# Fitting a nanobody to a PatA-like domain from Deferribacter

This site asks a binder to cover exposed hydrophobic side chains while also satisfying the charges and backbone groups between them. Burying nonpolar surface generally pays, but burying a polar group without a partner costs energy. The target is a PatA-like N-terminal domain-containing protein from Deferribacter, and the binder is a nanobody. All structures and outcomes here are model predictions, plausible but untested by experiment.

Target: MVRKVEHYWKSRSYIYLLRDGEKILNATGNVISRIGDIAVRKGYITENQLRKALEIQQKAPFIRLGEILVEQGFINERQLEEIINEQIKEALQLIDNWEYCNYEEKIL

Starting nanobody: DVQLVESGGGLVQPGGSLRLSCAASGRSVSDYLMGWFRQAPGKAREFVVAISSDGRTYDAVSLEGRFTISRDNAKNTVYLQINSLRPEDTAVYYCASLPDVLALFDDYSSDLAYWGQGTLVTVSS

Modelled complex:
């Protein structure tokens, strides 16, 4: 299986997808919801818990926010998977709505 | 494809210092986010320190600045300098490499990082 990062952009909006073969593992971008915001919206964590997790991440930036949320016990692995899948769905819907966008990829 | 080989672990006395090395092949250490983690027996793997491709360094605040990462591009090697060693620093120390593009994602560094096999540091009580 080949892992790659796909970069989609249009004007100043961008989305990145992380793939392992045909499977999309993750999504990010300046036009999709971040996992902290989704976690609060779903009621899995409070704003205060998100702030604490972000403070921890600031001091250990090699560690991802999702990992911090699980390690702190604020969410479990199943909830994290649901949040990531929501990010992926949102990203795919936005890319589809663009009809045309620029594309490049980087093989990992 | 990418290999990371740690070395320099061993038995040291409290208050001592130790320098660990991570020799990389298959990629240039100057082009990637490089980091050190550690895992004590029965505990989760813990972030220690990292250096980005642009040279910015990051360290775990709880370690009180006793851990310093550096990079030697000519030898394609990163180092971990550990000072003022304490018994609680006893752990297997792992080198990790992550393409900088993966830092854009909220939750995908640990599964997609390349890891070395680790080197054991034991601090006598």

Numbering is sequential along each chain, without an antibody scheme. Mutations always refer to the binder, and each candidate is built on the running best and compared with it.

## L98Y and A103R

Adding L98Y and A103R, both in CDR3, should make binding tighter. Tyr98 packs against target Phe62 as leucine did, now offering an aromatic ring. Arg103 gives up alanine's backbone hydrogen bond to target Arg64 and only grazes target Pro61. Binder Asp31 also gains a salt bridge to target Lys106. Neither mutation can be credited alone, and both carry forward.

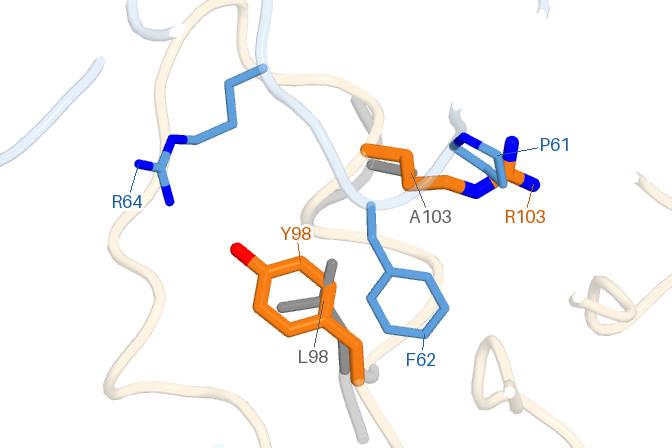
A103R and L98Y near target Pro61, Phe62 and Arg64, with old side chains gray, new ones orange and target residues blue. Here and below, any dashes link polar atoms that lie close in one sampled model; some don't hold up in repeat predictions, and the text doesn't count them.

## D107F

D107F is predicted to yield a much looser binder. Asp107, in CDR3, packs against target Gly66 and Ile84, and its backbone hydrogen-bonds to target Asn26. With phenylalanine the model finds no reliable binding mode, so contacts cannot tell us why. Asp107 stays.

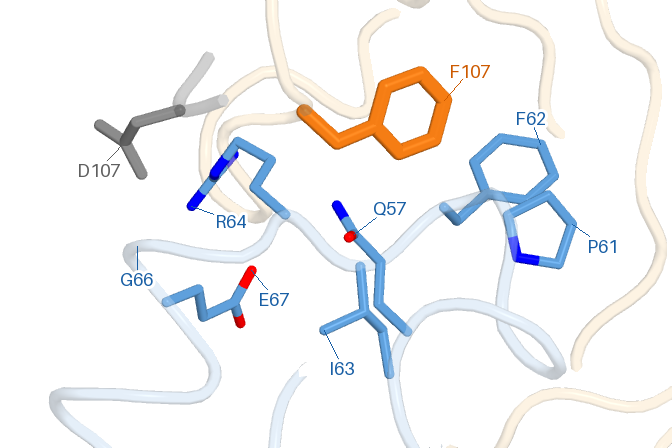
D107F overlaid on the earlier pose, near target Arg64, Gly66 and Glu67.

## D31S, L102R, D107T and L112I

Following D31S, L102R, D107T and L112I, the complex shows severely impaired predicted binding and no trustworthy pose. Ser31, in CDR1, cannot form the salt bridge to target Lys106, and Arg102 puts a charge where leucine met target Leu18 and Leu108. Either could hurt, as could the changes beside target Ile84 and Arg3. The set is dropped.

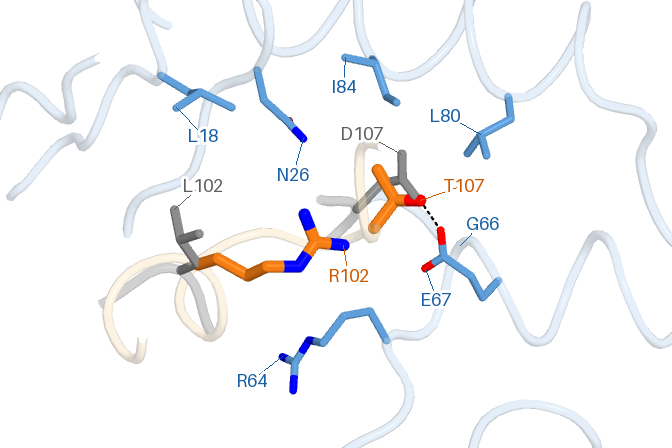
D107T and L102R, with target Leu18, Asn26, Gly66 and Ile84.

## V101I

For V101I, the computed binding call is about level with the running best. The longer CDR3 side chain keeps its contact with target Val5 and also reaches target Lys106. That extra touch apparently buys little, and Val101 stays.

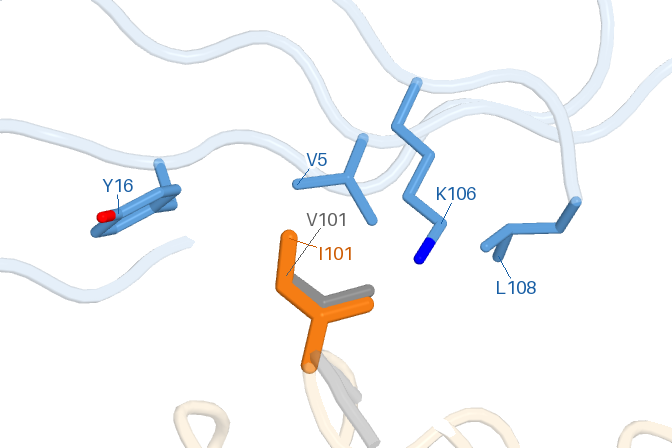
V101I beside target Val5 and Lys106.

## R27S and D106T

The model suggests that R27S with D106T leaves affinity far lower, with no dependable pose. Binder Arg27, in CDR1, had hydrogen-bonded to the backbone of target Ile107. Binder Asp106, in CDR3, had a salt bridge to target Arg34 and hydrogen bonds to target Gln87 and the Ile35 backbone. Neutral threonine is an unlikely stand-in for that carboxylate, though Ser27 may contribute. Neither is kept.

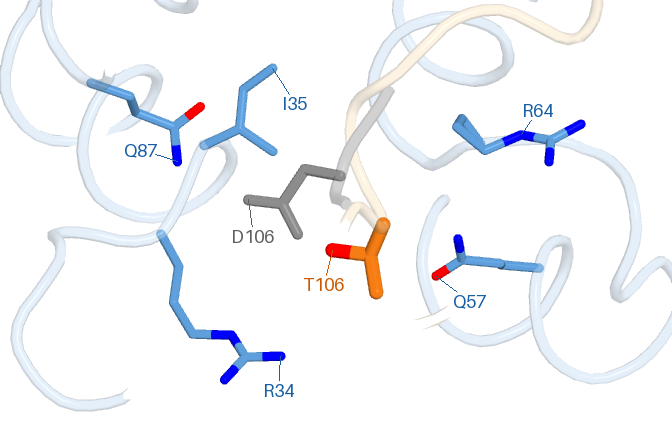
D106T among target Arg34, Ile35 and Gln87.

## R27T, L102Y, R103F and F105L

Adding R27T, L102Y, R103F and F105L should make binding much weaker, and the model cannot place this candidate with confidence. Phe105, in CDR3, had lain across the target's strands, touching Val5, Tyr16 to Leu18 and Asn26 to Thr28. Leucine probably covers less of that patch, but the other mutations cloud the cause. All are dropped.

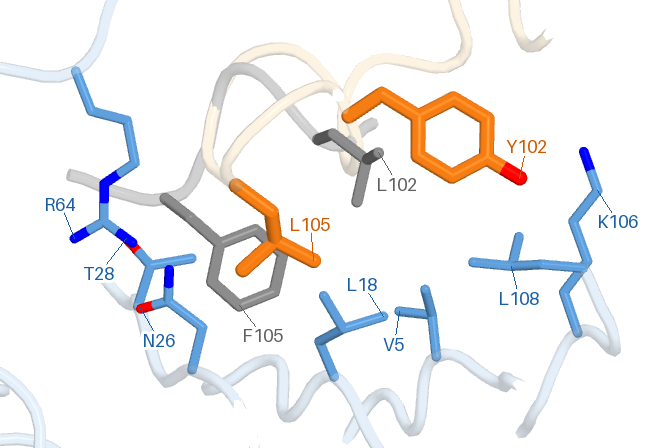
F105L and L102Y, with target Val5, Leu18, Thr28 and Leu108.

## Y58W, P99D, D107Y and Y108W

Together, Y58W, P99D, D107Y and Y108W yield a binder expected to be tighter. Trp58, in CDR2, still packs on target Pro61. In CDR3, Tyr107 extends its packing to target Glu67 and Leu80, and Trp108 adds target Phe62 to its contact with Arg64. Asp99 forms a salt bridge with target Lys106, while binder Asp31 loses its own.

Broader packing may explain the gain, and all four carry forward. Since tyrosine fits at 107 here, ring size alone seems a poor explanation for the D107F result.

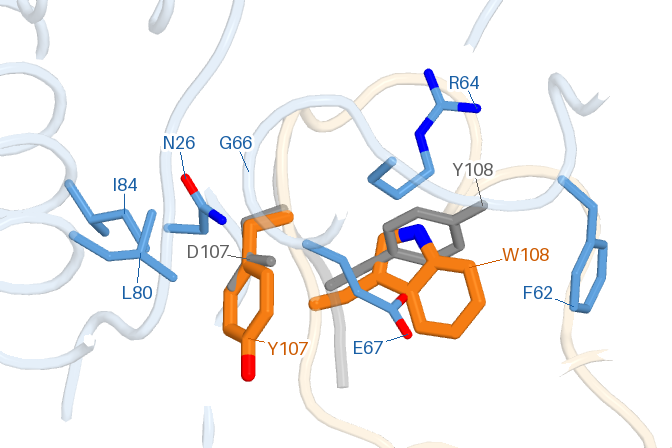
D107Y and Y108W, with target Phe62, Arg64, Glu67, Leu80 and Ile84.

## F105L

Following F105L alone, modelled binding is sharply impaired. Leucine retains only target Leu18 and Thr28 from the broad patch under the ring. Next door, binder Asp106 loses its salt bridge to target Arg34 and its hydrogen bond to the Ile35 backbone. The ring therefore seems both to fill the patch and to position its neighbor. Phe105 stays.

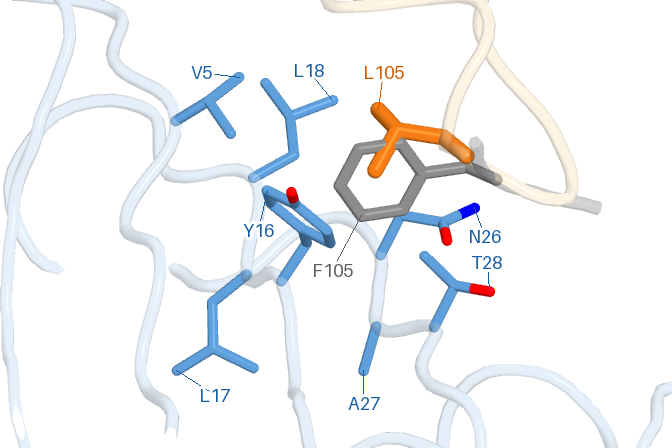
F105L against target Val5, Tyr16, Leu18 and Thr28.

## D59K

The predicted call for D59K is essentially unchanged binding. Binder Asp59, in CDR2, only brushes target Lys59, and the new lysine makes no lasting contact. Charge probably matters little this far out, and the mutation is not kept.

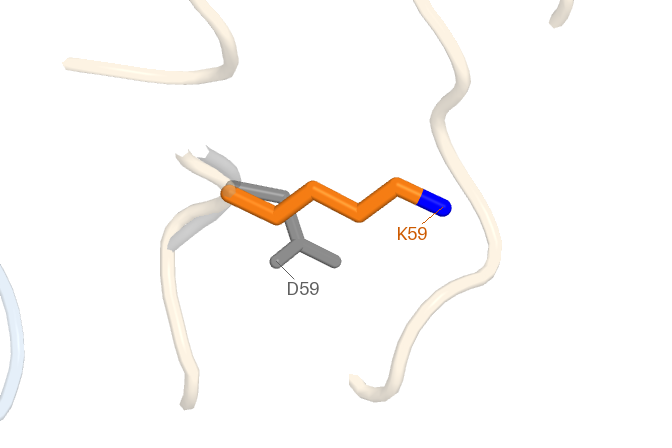
D59K with the old binder overlaid on the new pose and no target residue close enough to draw.

## L33A, A50F, D99Y and F105N

The model suggests that L33A, A50F, D99Y and F105N leave affinity much lower, without a credible pose. The first two reshape the CDR1 and CDR2 surface around target Phe62, and Tyr99 removes the charge paired with target Lys106. Asn105 offers a small polar group to a largely hydrophobic patch. Any of these could contribute, and none is retained.

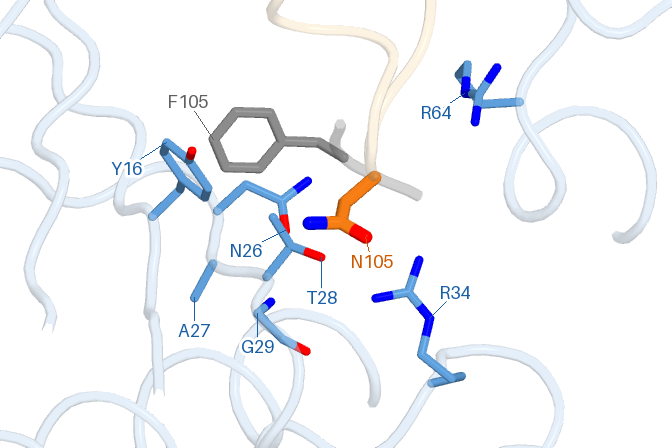
F105N overlaid on the earlier pose, near target Tyr16, Asn26 and Thr28.

## L102F, L104V, F105V and D106L

Adding L102F, L104V, F105V and D106L should make binding far weaker, and no convincing complex emerges. These CDR3 mutations enlarge the side chain near target Leu18, shorten the one on target Tyr16, and remove both the ring at 105 and the carboxylate at 106. Hydrophobicity alone seems no substitute for shape and polar pairing. The set is discarded.

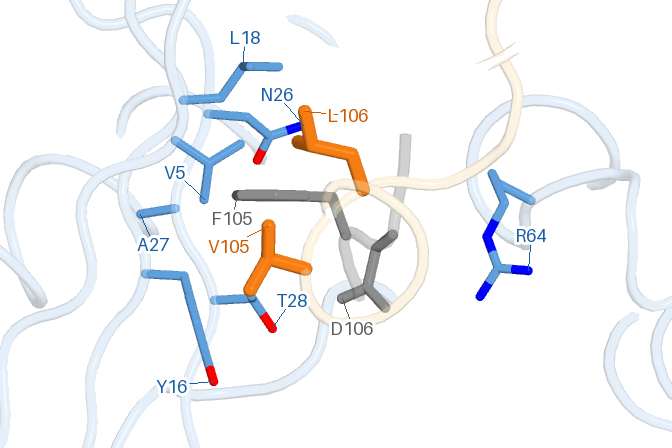
F105V and D106L overlaid on the earlier pose, with target Tyr16, Leu18, Thr28 and Arg64.

## D99P

D99P, which restores the original proline, yields a tighter binder in the model. Pro99 packs on target Leu108 and gives up the salt bridge to target Lys106, which binder Asp31 takes back. Binder Ala96 gains packing on target Phe62, and binder Tyr98 hydrogen-bonds to that residue's backbone.

Proline may steady CDR3, with Asp31 already able to satisfy the lysine. This suggests the earlier set improved despite P99D. Pro99 carries forward.

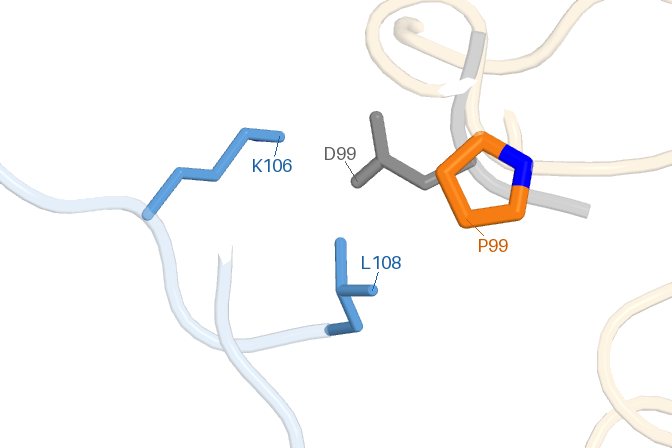
D99P beside target Lys106 and Leu108.

## W108N and A113L

Following W108N and A113L, both in CDR3, the complex shows improved predicted binding. Tryptophan had packed on target Arg64. Asn108 keeps that contact and adds hydrogen bonds to target Glu67 and the Phe62 backbone. Leu113 reaches target Phe62, where alanine made no stable contact.

Each plausibly suits its surroundings, an amide among polar groups and a leucine against a ring. Both are kept, although binder Arg103 now sits near the like charge of target Arg64.

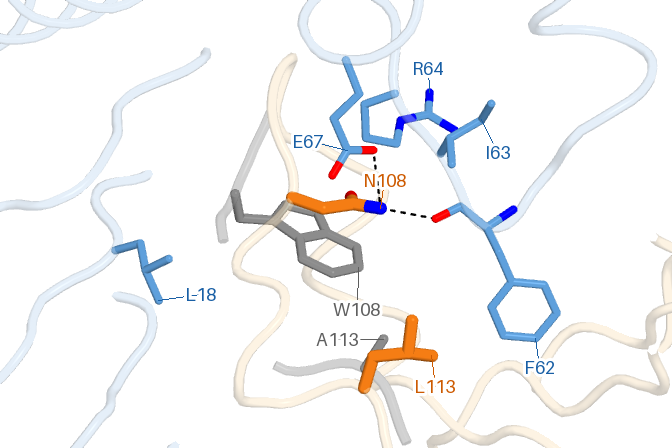
W108N and A113L, with target Phe62, Arg64 and Glu67.

## Y107S

For Y107S, the computed call is stronger binding than the running best. Serine gives up packing on target Gly66, Glu67 and Leu80, but still touches Ile84 and adds a side-chain hydrogen bond to target Asn26. Binder Asn108 gains hydrogen bonds involving backbone at target Arg64 and Glu67. A well-placed hydroxyl seems worth more here than wider coverage, and Ser107 carries forward.

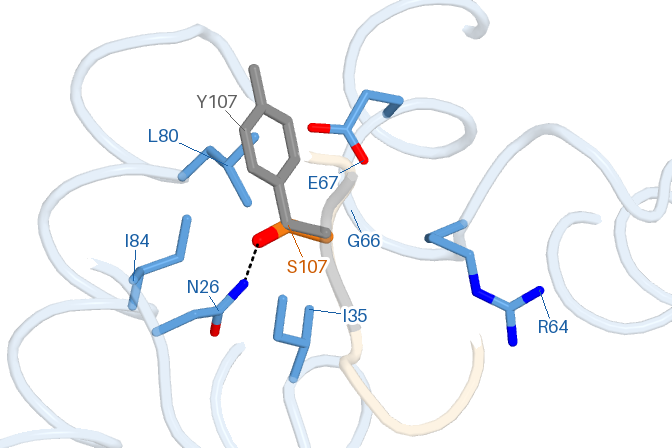
Y107S among target Asn26, Gly66, Glu67, Leu80 and Ile84.

## P99E, F105Y, N108Y and L112A

The model suggests that P99E, F105Y, N108Y and L112A leave affinity far lower. Glu99 displaces binder Asp31 from target Lys106. Tyr105 hydrogen-bonds to the backbone of target Leu17 and Leu18 but loses target Val5 and Arg64. Tyr108 loses the hydrogen bonds to the target's Phe62 and Arg64 backbone, and Ala112 no longer reaches target Arg3. The new bonds apparently fail to repay these losses, so none is kept.

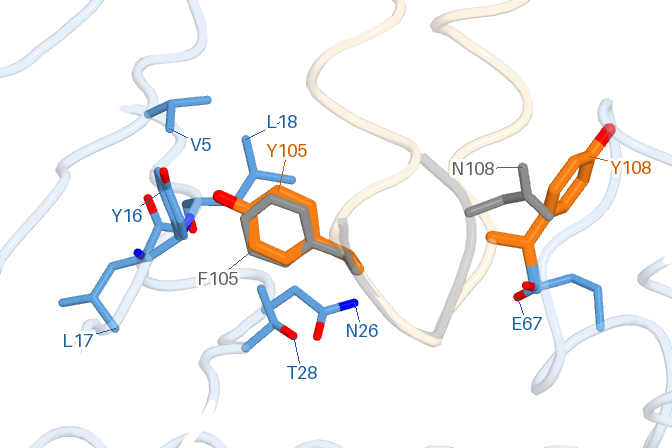
F105Y and N108Y, with target Val5, Leu17, Leu18 and Glu67.

## D106G and S107Y

Adding D106G and S107Y should make binding much weaker. Gly106 keeps its backbone bonds to target Leu65 and Gly66 but loses target Arg34, Ile35 and Gln87. Tyr107 regains packing on target Leu80 while losing serine's side-chain bond to Asn26. Tyrosine was tolerated earlier, so the missing aspartate is probably the larger cost. Both are dropped.

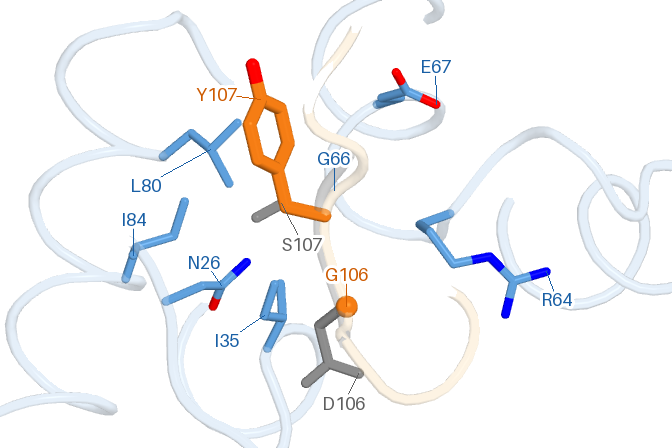
D106G and S107Y, with target Asn26, Ile35, Gly66 and Leu80.

## D31Q and D106N

D31Q with D106N is predicted to yield a looser binder. Swapping acids for amides removes the salt bridges to target Lys106 and Arg34. Asn106 still packs on target Ile35 but loses the hydrogen bonds to its backbone and to Gln87, while binder Ser107 slips off target Asn26. Similar shape seems insufficient without the charge, though the two effects cannot be separated. Both aspartates stay.

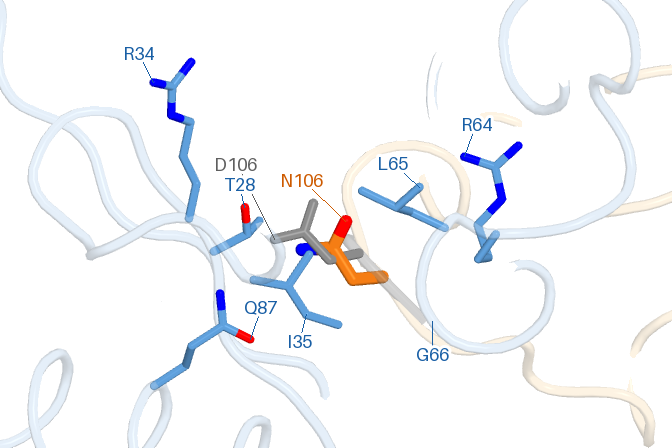
D106N among target Arg34, Ile35, Gly66 and Gln87.

## R27Y, A50F, F105V and S109L

Following R27Y, A50F, F105V and S109L, modelled binding is badly impaired and the pose is unresolved. Arg27 had hydrogen-bonded to the backbone of target Leu108. Ala50 only skimmed target Pro61 and Phe62, as Ser109 did target Arg3 and Leu18, so larger side chains might crowd them. Given the F105L result, losing the ring is a likely contributor. The running best stands.

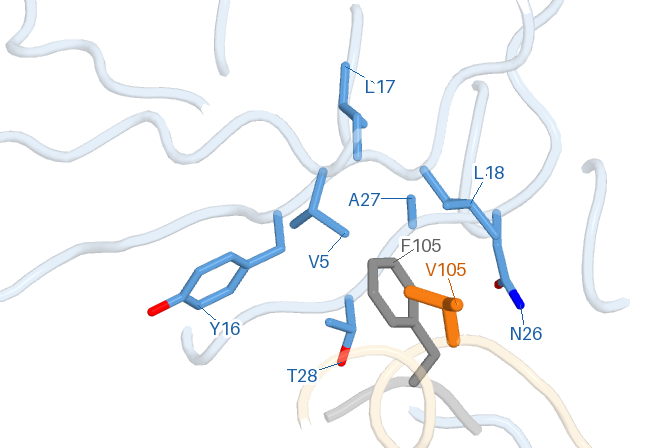
F105V overlaid on the earlier pose, against target Val5, Tyr16, Leu18 and Thr28.

## S107N and D111Y

For S107N with D111Y, the predicted call is much weaker binding. Asn107 bonds to the backbone of target Glu67 but loses serine's side-chain bond to Asn26. Tyr111, in CDR3, merely packs on target Arg3, where aspartate formed a salt bridge. Binder Asn108 also loses hydrogen bonds to target Arg64 and Glu67. The disrupted polar network may explain the drop, and neither mutation is kept.

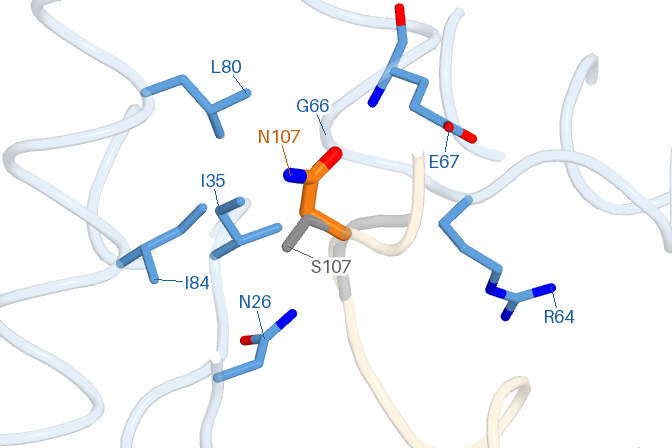
S107N near target Asn26, Gly66, Glu67 and Ile84.

## What this target wants from a binder

The best design is the Y107S candidate, which differs from the start by Y58W, L98Y, A103R, D107S, Y108N and A113L. It is predicted to bind far better than the starting nanobody, with a confidently modelled interface.

Final nanobody: DVQLVESGGGLVQPGGSLRLSCAASGRSVSDYLMGWFRQAPGKAREFVVAISSDGRTWDAVSLEGRFTISRDNAKNTVYLQINSLRPEDTAVYYCASYPDVLRLFDSNSSDLLYWGQGTLVTVSS

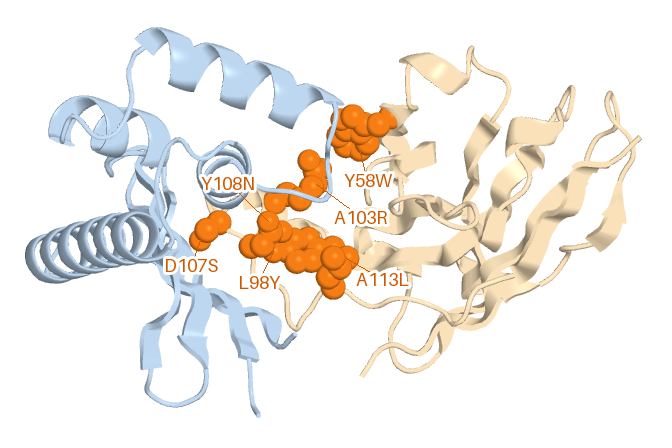
The final complex, with the target pale blue, the binder pale orange and side chains that differ from the start as orange spheres.

The predictions favor a CDR3 anchored by Phe105 on the target's strands and Asp106 against target Arg34, Ile35 and Gln87. Every candidate that changes either one fares worse, although only F105L is tested alone. Beside them, the model prefers the small polar Ser107 and Asn108, which hydrogen-bond to target Asn26 and the Phe62 to Glu67 stretch.

Around target Pro61 and Phe62, the favored design places hydrophobic and aromatic side chains: Leu33, Phe37, Phe47, Trp58, Tyr98 and Leu113. At the edges, it pairs binder Asp31 with target Lys106 and binder Asp111 with target Arg3, and keeps proline at 99.

The predictions argue against shrinking the ring at 105, neutralizing 106, adding an acid at 99 that competes with Asp31, or trading well-placed hydrogen bonds for bulk.